Variants of a minibinder against a DUF2505 domain-containing protein

The target was a DUF2505 domain-containing protein from Mycobacteriaceae.

Target sequence: MPRPFDVHTDSPASVAKICSAFGNRTYWQARIAEFGGGATTLDTLSVESDGTISVATTQDLRHDVLPGVLAKVFPGDLKLLRTETWRPTDDDRVTGEVTLAASGVPGSAVGAALLAPRPAGSGLSLSGTVEVRFPLVGGRIEKYICDQIVVEIPALQRFTSDWISTNA

Starting binder sequence: SRQERLNQAILDFNDVIMEAVRRSPIPIYQKWITGATELNLFYRLIKNPKVTSARIREWLEEFEKQVTPESARKLRKALERVLRLRN

Predicted starting complex, target first:
Amino acid sequence: MPRPFDVHTDSPASVAKICSAFGNRTYWQARIAEFGGGATTLDTLSVESDGTISVATTQDLRHDVLPGVLAKVFPGDLKLLRTETWRPTDDDRVTGEVTLAASGVPGSAVGAALLAPRPAGSGLSLSGTVEVRFPLVGGRIEKYICDQIVVEIPALQRFTSDWISTNA
Amino acid sequence: SRQERLNQAILDFNDVIMEAVRRSPIPIYQKWITGATELNLFYRLIKNPKVTSARIREWLEEFEKQVTPESARKLRKALERVLRLRN
């Protein structure tokens, strides 16, 4: 059964400044250096004429967690694929879709985001589900991932606002 | 049954993994990916009948480098119960 999660966090950065950061390759390189673990690559970054931002990254989990000796005995890739799409709307809000998929294991997450103006900056709402289709242990892994999302999304938004304040 | 005891030992070991990552010096923004990956990797290792107990212990030896000594001791104890029931 997919496990739901829901997280809300505020940022002193405006919606417009956050979207500008999301369209900037240097922002993603800094974010990957801080949060991406070992071998994470920026696979795509595109900004469409309507302002829609699409980004994809791949993290090589074998380099982050699999010891060197064991990496040689496990065939196939162990990668975390992440996509984000951020779409401006007419009401100064931005909707987002975030997906996570692990190649080599039956696990995924999807999230729907809303980034909206607040009197002192912006607010981010992110809700979605995590599904890990492992017999016996899938539910524990799902709960662990959801609990960490709730803690780490506010940290990510703080990184973003700090980056903006230093680089905008 | 033996299978039920094995399943419970696996779940118990997963709980020890999660607590070990929680207590670790791993930066908070990296804990979720580290924990989820170790849990997934362990499950892949234990479910593959060609993977020996010795190779599973090698995995734990590397994971232990990221956690506290107290957590490492608890991980070893819980893993040995899984390996005993798996054989």

All structures and binding outcomes described here were computed, and none was measured.

Step 1. The swap W32G removed a tryptophan in binder helix 2 that lay against target L80, L100, I145, Q148 and E152. It was predicted to be strongly advantageous, and the variant became the current lead. Glycine kept only a backbone hydrogen bond to target E152. Since the design improved while losing contacts, the large ring had probably been crowding the site.

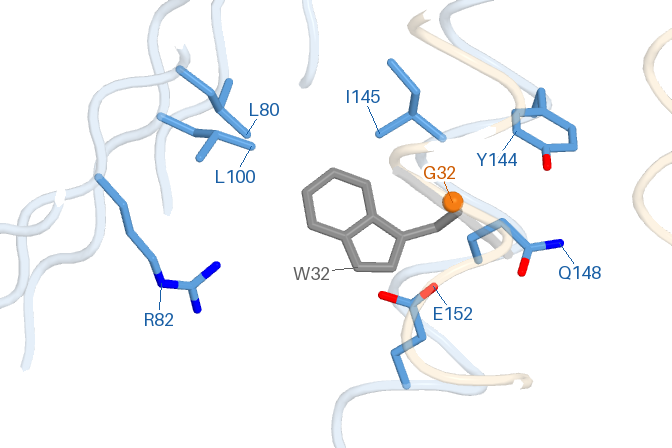
W32G near target L80, L100, I145, Q148 and E152, with the old side chain in gray, the new residue in orange and target residues in blue. Here and below, any dashes link polar atoms that lie close in one sampled model; the text counts only contacts that most of the models share.

Step 2. Helix 2 received I28L, G32E and L39F, at positions that had contacted target V151, E152 and I141, respectively. The combination was predicted to be severely damaging and was dropped. The binder could no longer be placed reliably. Repulsion between the new glutamate and target E152, or crowding by phenylalanine, may have contributed, but the effects could not be separated.

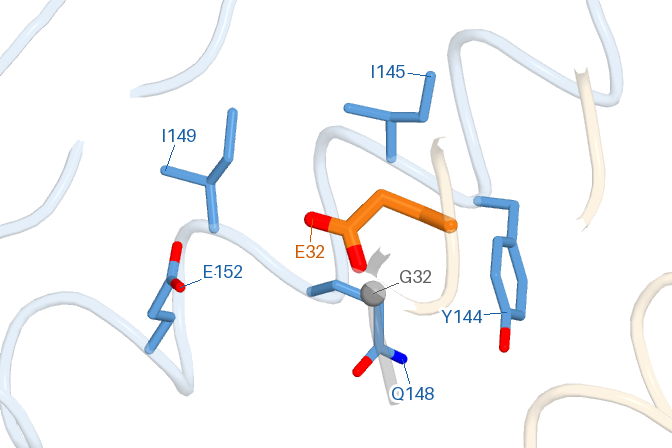
G32E with target Y144, I145, Q148, I149 and E152.

Step 3. M18H replaced a helix 1 methionine lying against target R140 and Y144. In helix 2, N40Q altered a contact with target V105 and F134, and L45D a contact with target V69 and V73. The prediction was severely damaging, so the current lead stood. No dependable binding arrangement emerged. Placing aspartate's charge against two valines was one plausible cause.

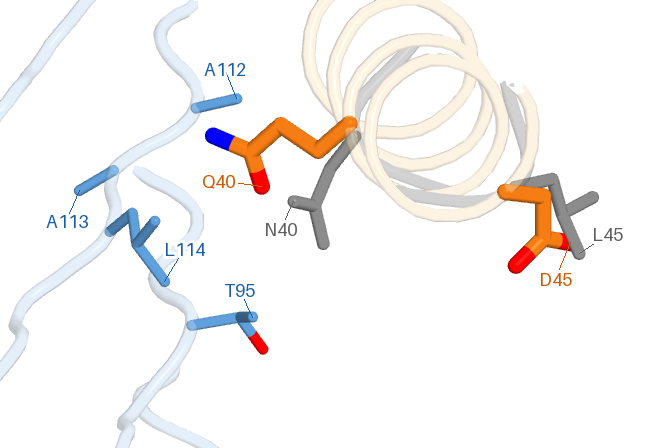
N40Q and L45D with target T95, A112, A113 and L114, the previous binder superimposed on the new pose.

Step 4. L39V and N40Y changed helix 2 residues that met target I141 and the V105/F134 pair, while W59L replaced a helix 3 tryptophan that grazed target V69. Together they were predicted to be advantageous and were carried forward. V39 still met target I141, and L59 reached target L70 and V73. Y40 covered target V105, P106 and F134 and hydrogen-bonded to the G104 backbone. Fuller coverage of this nonpolar surface probably explained the joint gain.

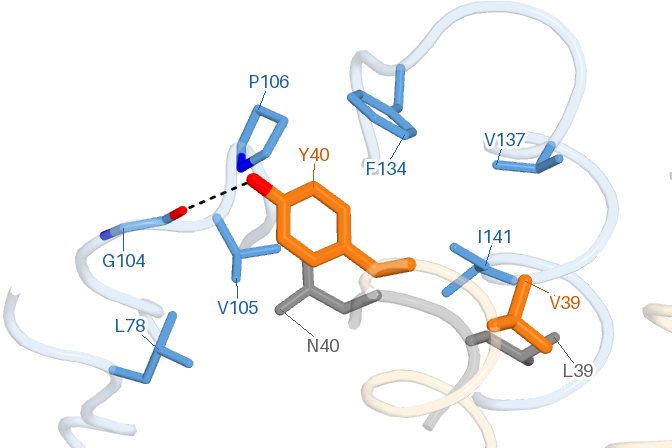
N40Y and L39V among target G104, V105, P106, F134 and I141.

Step 5. N7D and L11N altered helix 1, where both original residues touched target L136 and the leucine also met target R140. I28M replaced a helix 2 contact with target V151. This set was predicted to be severely damaging and was discarded. Although M28 extended to target E152 and A155, D7 had no stable contact and N11 kept only target R140. Loss of cover over target L136 was a likely cost.

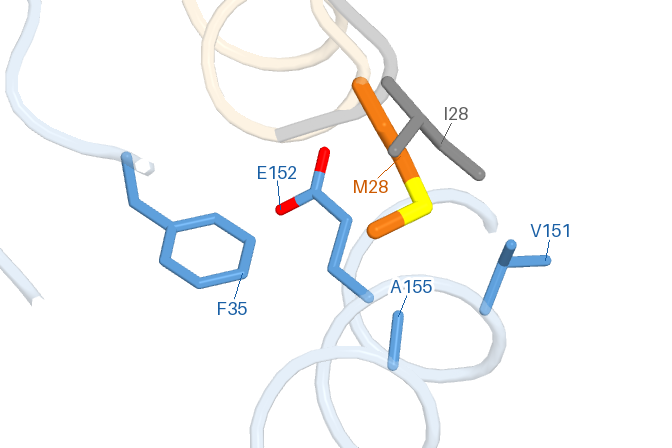
I28M beside target F35, V151, E152 and A155.

Step 6. L41Y replaced a helix 2 leucine nestled among target L66, L70, F74 and L78. The swap was predicted to be tolerated, without gain, and was not kept. Tyrosine exchanged target L66 for V105, apparently an even trade of nonpolar contacts.

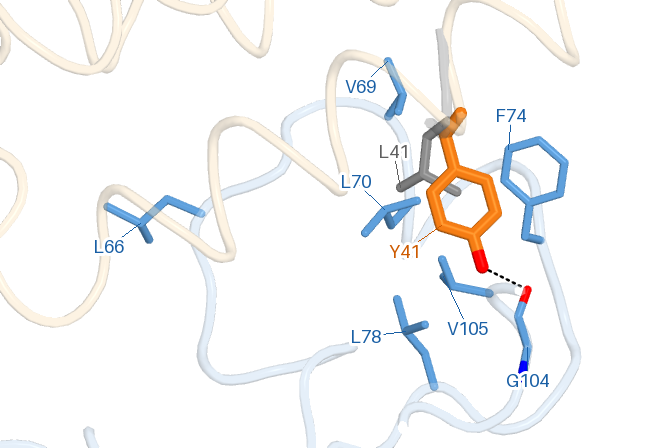
L41Y among target L66, L70, F74, L78 and V105.

Step 7. Y40L removed the helix 2 tyrosine that touched target V105, P106 and F134 and bonded to the G104 backbone. The predicted effect was neutral, and tyrosine stayed. Leucine met target V105, F134 and I141, suggesting that hydrophobic contact could stand in for the ring and its hydrogen bond.

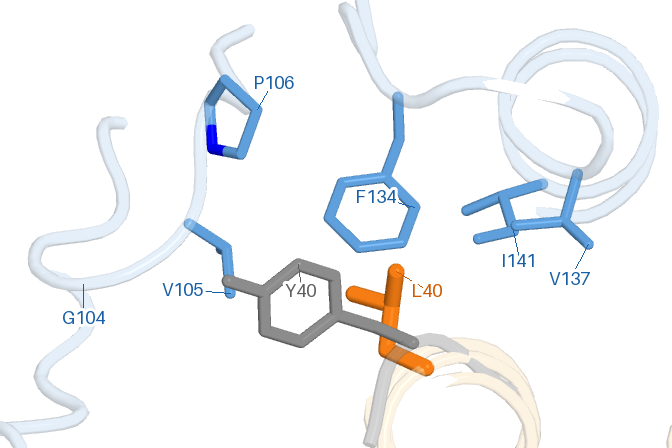
Y40L with target G104, V105, P106, F134 and I141.

Step 8. Y29G removed a helix 2 ring that rested on target E34, F35 and A155. Predicted to be advantageous, it entered the current lead. Glycine only brushed target F35 and E152, but neighboring binder I28 gained contacts with target F35, E152 and A155. Removing the bulk probably let this end of the helix settle more closely.

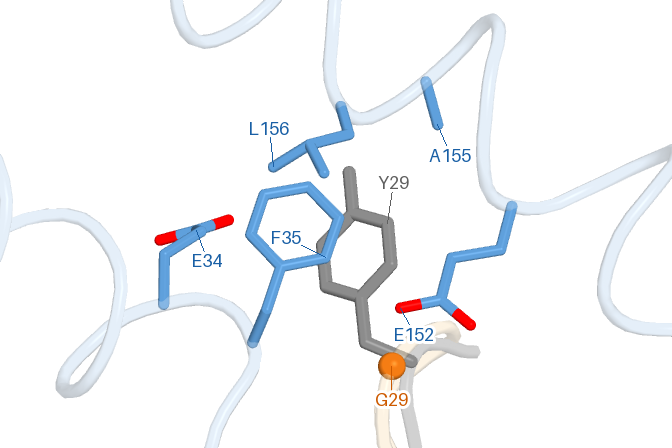
Y29G near target E34, F35, E152 and A155.

Step 9. E38V replaced a helix 2 glutamate that made only glancing contact with target V65. Valine was predicted to be tolerated and was not adopted. Its contact was equally marginal, so the position seemed too peripheral to reward a nonpolar side chain.

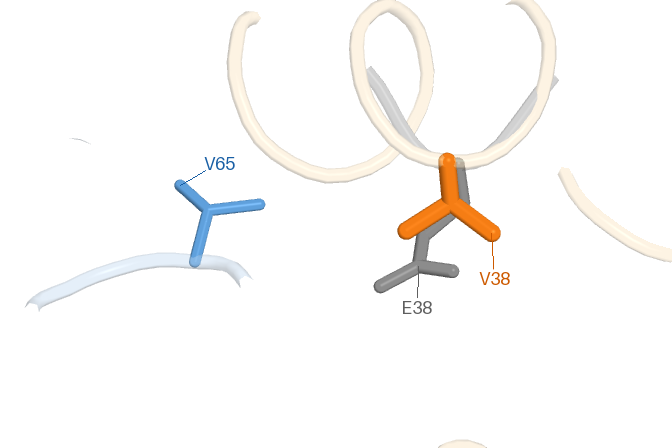
E38V beside target V65.

Step 10. N14A shortened a helix 1 residue that skimmed target V137. In helix 2, T37V changed a contact with target V65, and Y40I replaced the ring on target V105, P106 and F134. The three swaps were predicted to be advantageous as a group and were retained. A14 remained marginal, V37 added target L66 and F74, and I40 met target F74, V105, F134 and I141. Valine has a methyl in place of threonine's hydroxyl, which plausibly suited this oily patch, although no single swap could be credited.

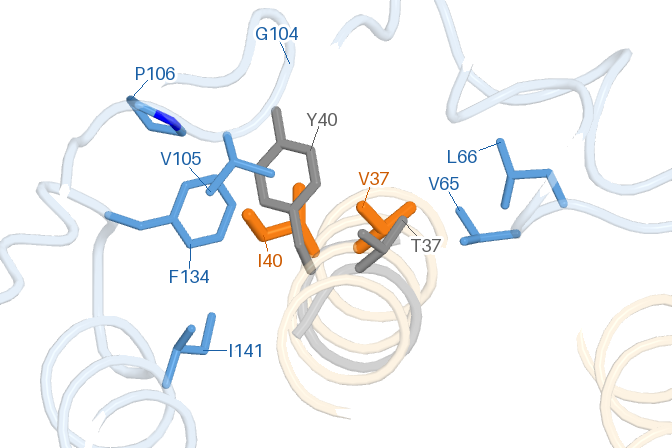
Y40I and T37V with target V65, L66, V105, F134 and I141.

Step 11. M18F put a ring in place of the helix 1 methionine spanning target R140, I141 and Y144. The prediction was essentially unchanged, and methionine was kept. Phenylalanine touched the same residues, implying that either hydrophobic side chain could serve.

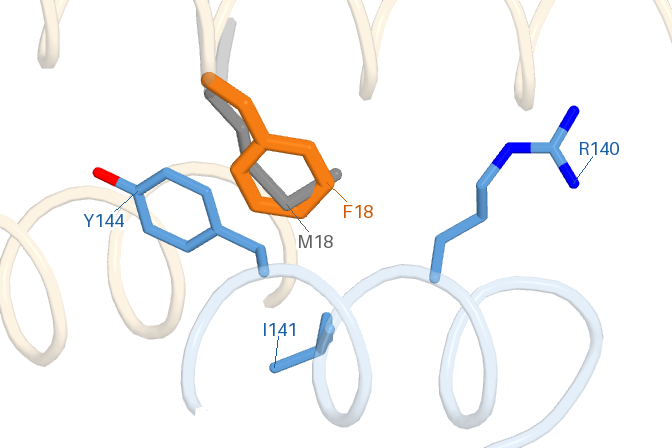
M18F against target R140, I141 and Y144.

Step 12. Helix 2 received G29S, G32F and Y43W. The first glycine had lightly touched target F35 and E152, the second target Y144, I145 and Q148, and the tyrosine had lain along target F134 to V137. The variant was predicted to be damaging and was set aside. S29 hydrogen-bonded to the target F35 backbone, while binder Q30 lost its own bond there. F32 reached target L80, L100 and Q148, and W43 lost target L136. Renewed bulk at position 32 was a reasonable suspect given step 1, but it was not isolated.

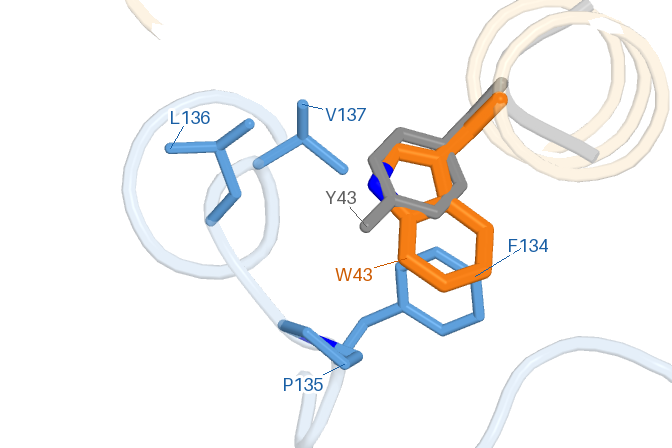
Y43W along target F134, P135, L136 and V137.

Step 13. G32E was made alone, at the helix 2 glycine bordering target Y144, I145 and Q148. Glutamate was predicted to be damaging, so glycine remained. The new side chain lay against target I145 and Q148 with its charge near target E152. Repulsion in an already tight space was the likely reason.

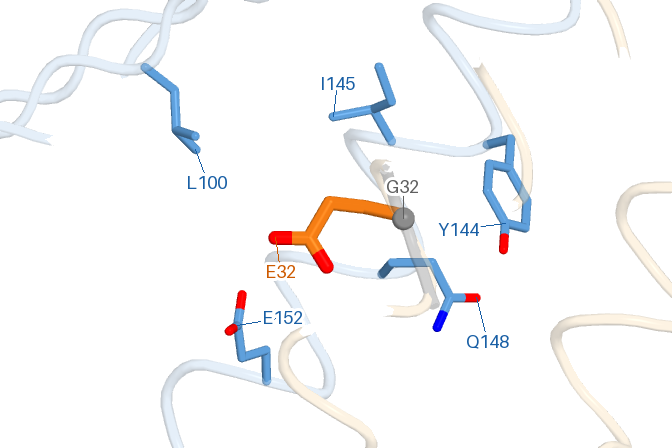
G32E near target L100, Y144, I145, Q148 and E152.

Step 14. Helix 1 received I10V, L11Q and M18V. The isoleucine had touched target L136, the leucine target L136, V137 and R140, and the methionine target R140, I141 and Y144. These swaps were predicted to be tolerated but did not displace the current lead. V18 kept only target Y144, while V10 and Q11 both stayed on target L136, with Q11 hydrogen-bonding to its backbone. That preserved cover may explain the contrast with step 5.

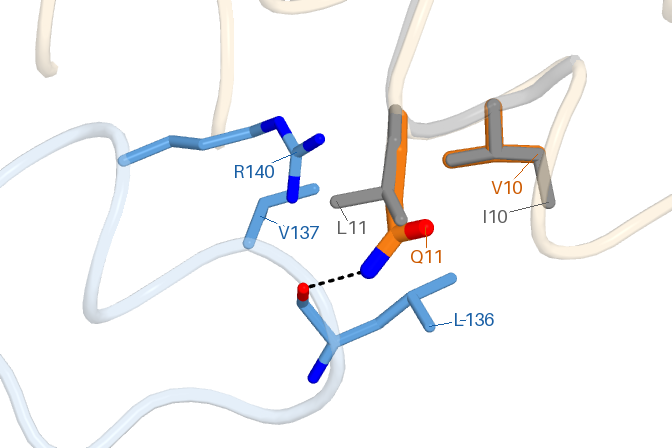
L11Q and I10V with target L136, V137 and R140.

Step 15. R55Q removed the charge of a helix 3 arginine at the fringe of target V73. It was predicted to be neutral and was not carried forward. Glutamine made no persistent target contact, consistent with a position that contributed little.

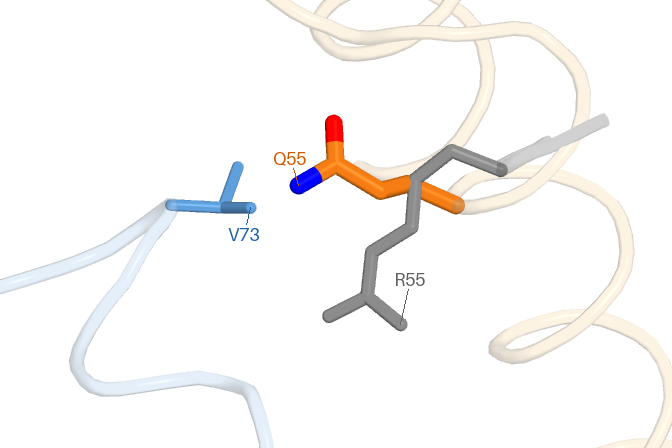
R55Q near target V73.

Step 16. N7K replaced the helix 1 asparagine resting on target L136. Lysine was predicted to be tolerated, leaving the current lead unchanged. It maintained the contact that aspartate had lost in step 5, perhaps through the nonpolar stretch of its long side chain.

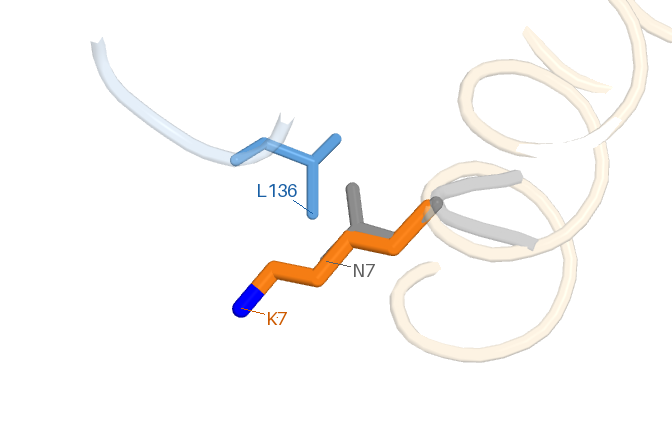
N7K beside target L136.

The best design overall came from step 10 and carried N14A, Y29G, W32G, T37V, L39V, N40I and W59L relative to the start. It ranked far above the starting binder in the predictions, and its interface was modelled with confidence.

Final binder sequence: SRQERLNQAILDFADVIMEAVRRSPIPIGQKGITGAVEVILFYRLIKNPKVTSARIRELLEEFEKQVTPESARKLRKALERVLRLRN

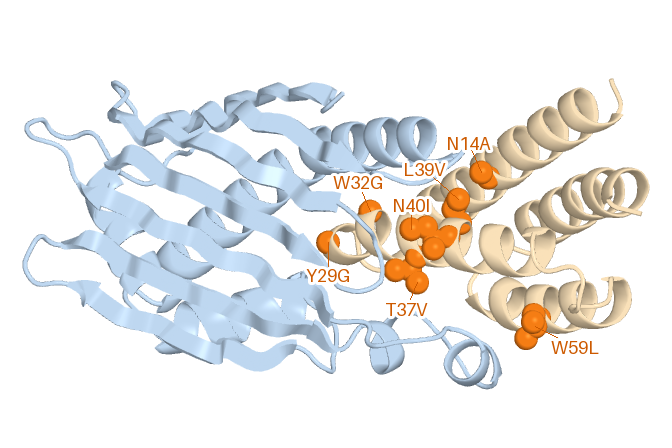
The final complex, with the target in pale blue, the binder in pale orange and side chains that differ from the start as orange spheres.

The predictions favored a largely hydrophobic interface centered on binder helix 2. There, I28 met target F35 and V151, I33 met target L61 and L80, and Y43 lay along target F134 to V137. Aliphatic side chains at binder positions 37, 39, 40 and 41 covered the surface formed by target V65, L66, L70, F74, V105, F134 and I141, although tyrosine was also accommodated at 40 and 41. Glycine was favored at binder positions 29 and 32.

On the flanks, binder positions 7, 10 and 11 appeared to need side chains that stayed against target L136, and these could be polar. Binder D15 formed a salt bridge with target R140, a nonpolar residue at binder position 18 met target Y144, and binder L59 covered target V69, L70 and V73. The roles of binder D15 and I33 rested on contacts alone, since neither was varied.

The predictions argued most directly against large rings at binder positions 29 and 32 and against glutamate near target E152. Less certainly, because the evidence came from combined swaps, they disfavored uncovering target L136 or placing an acid against target V69 and V73.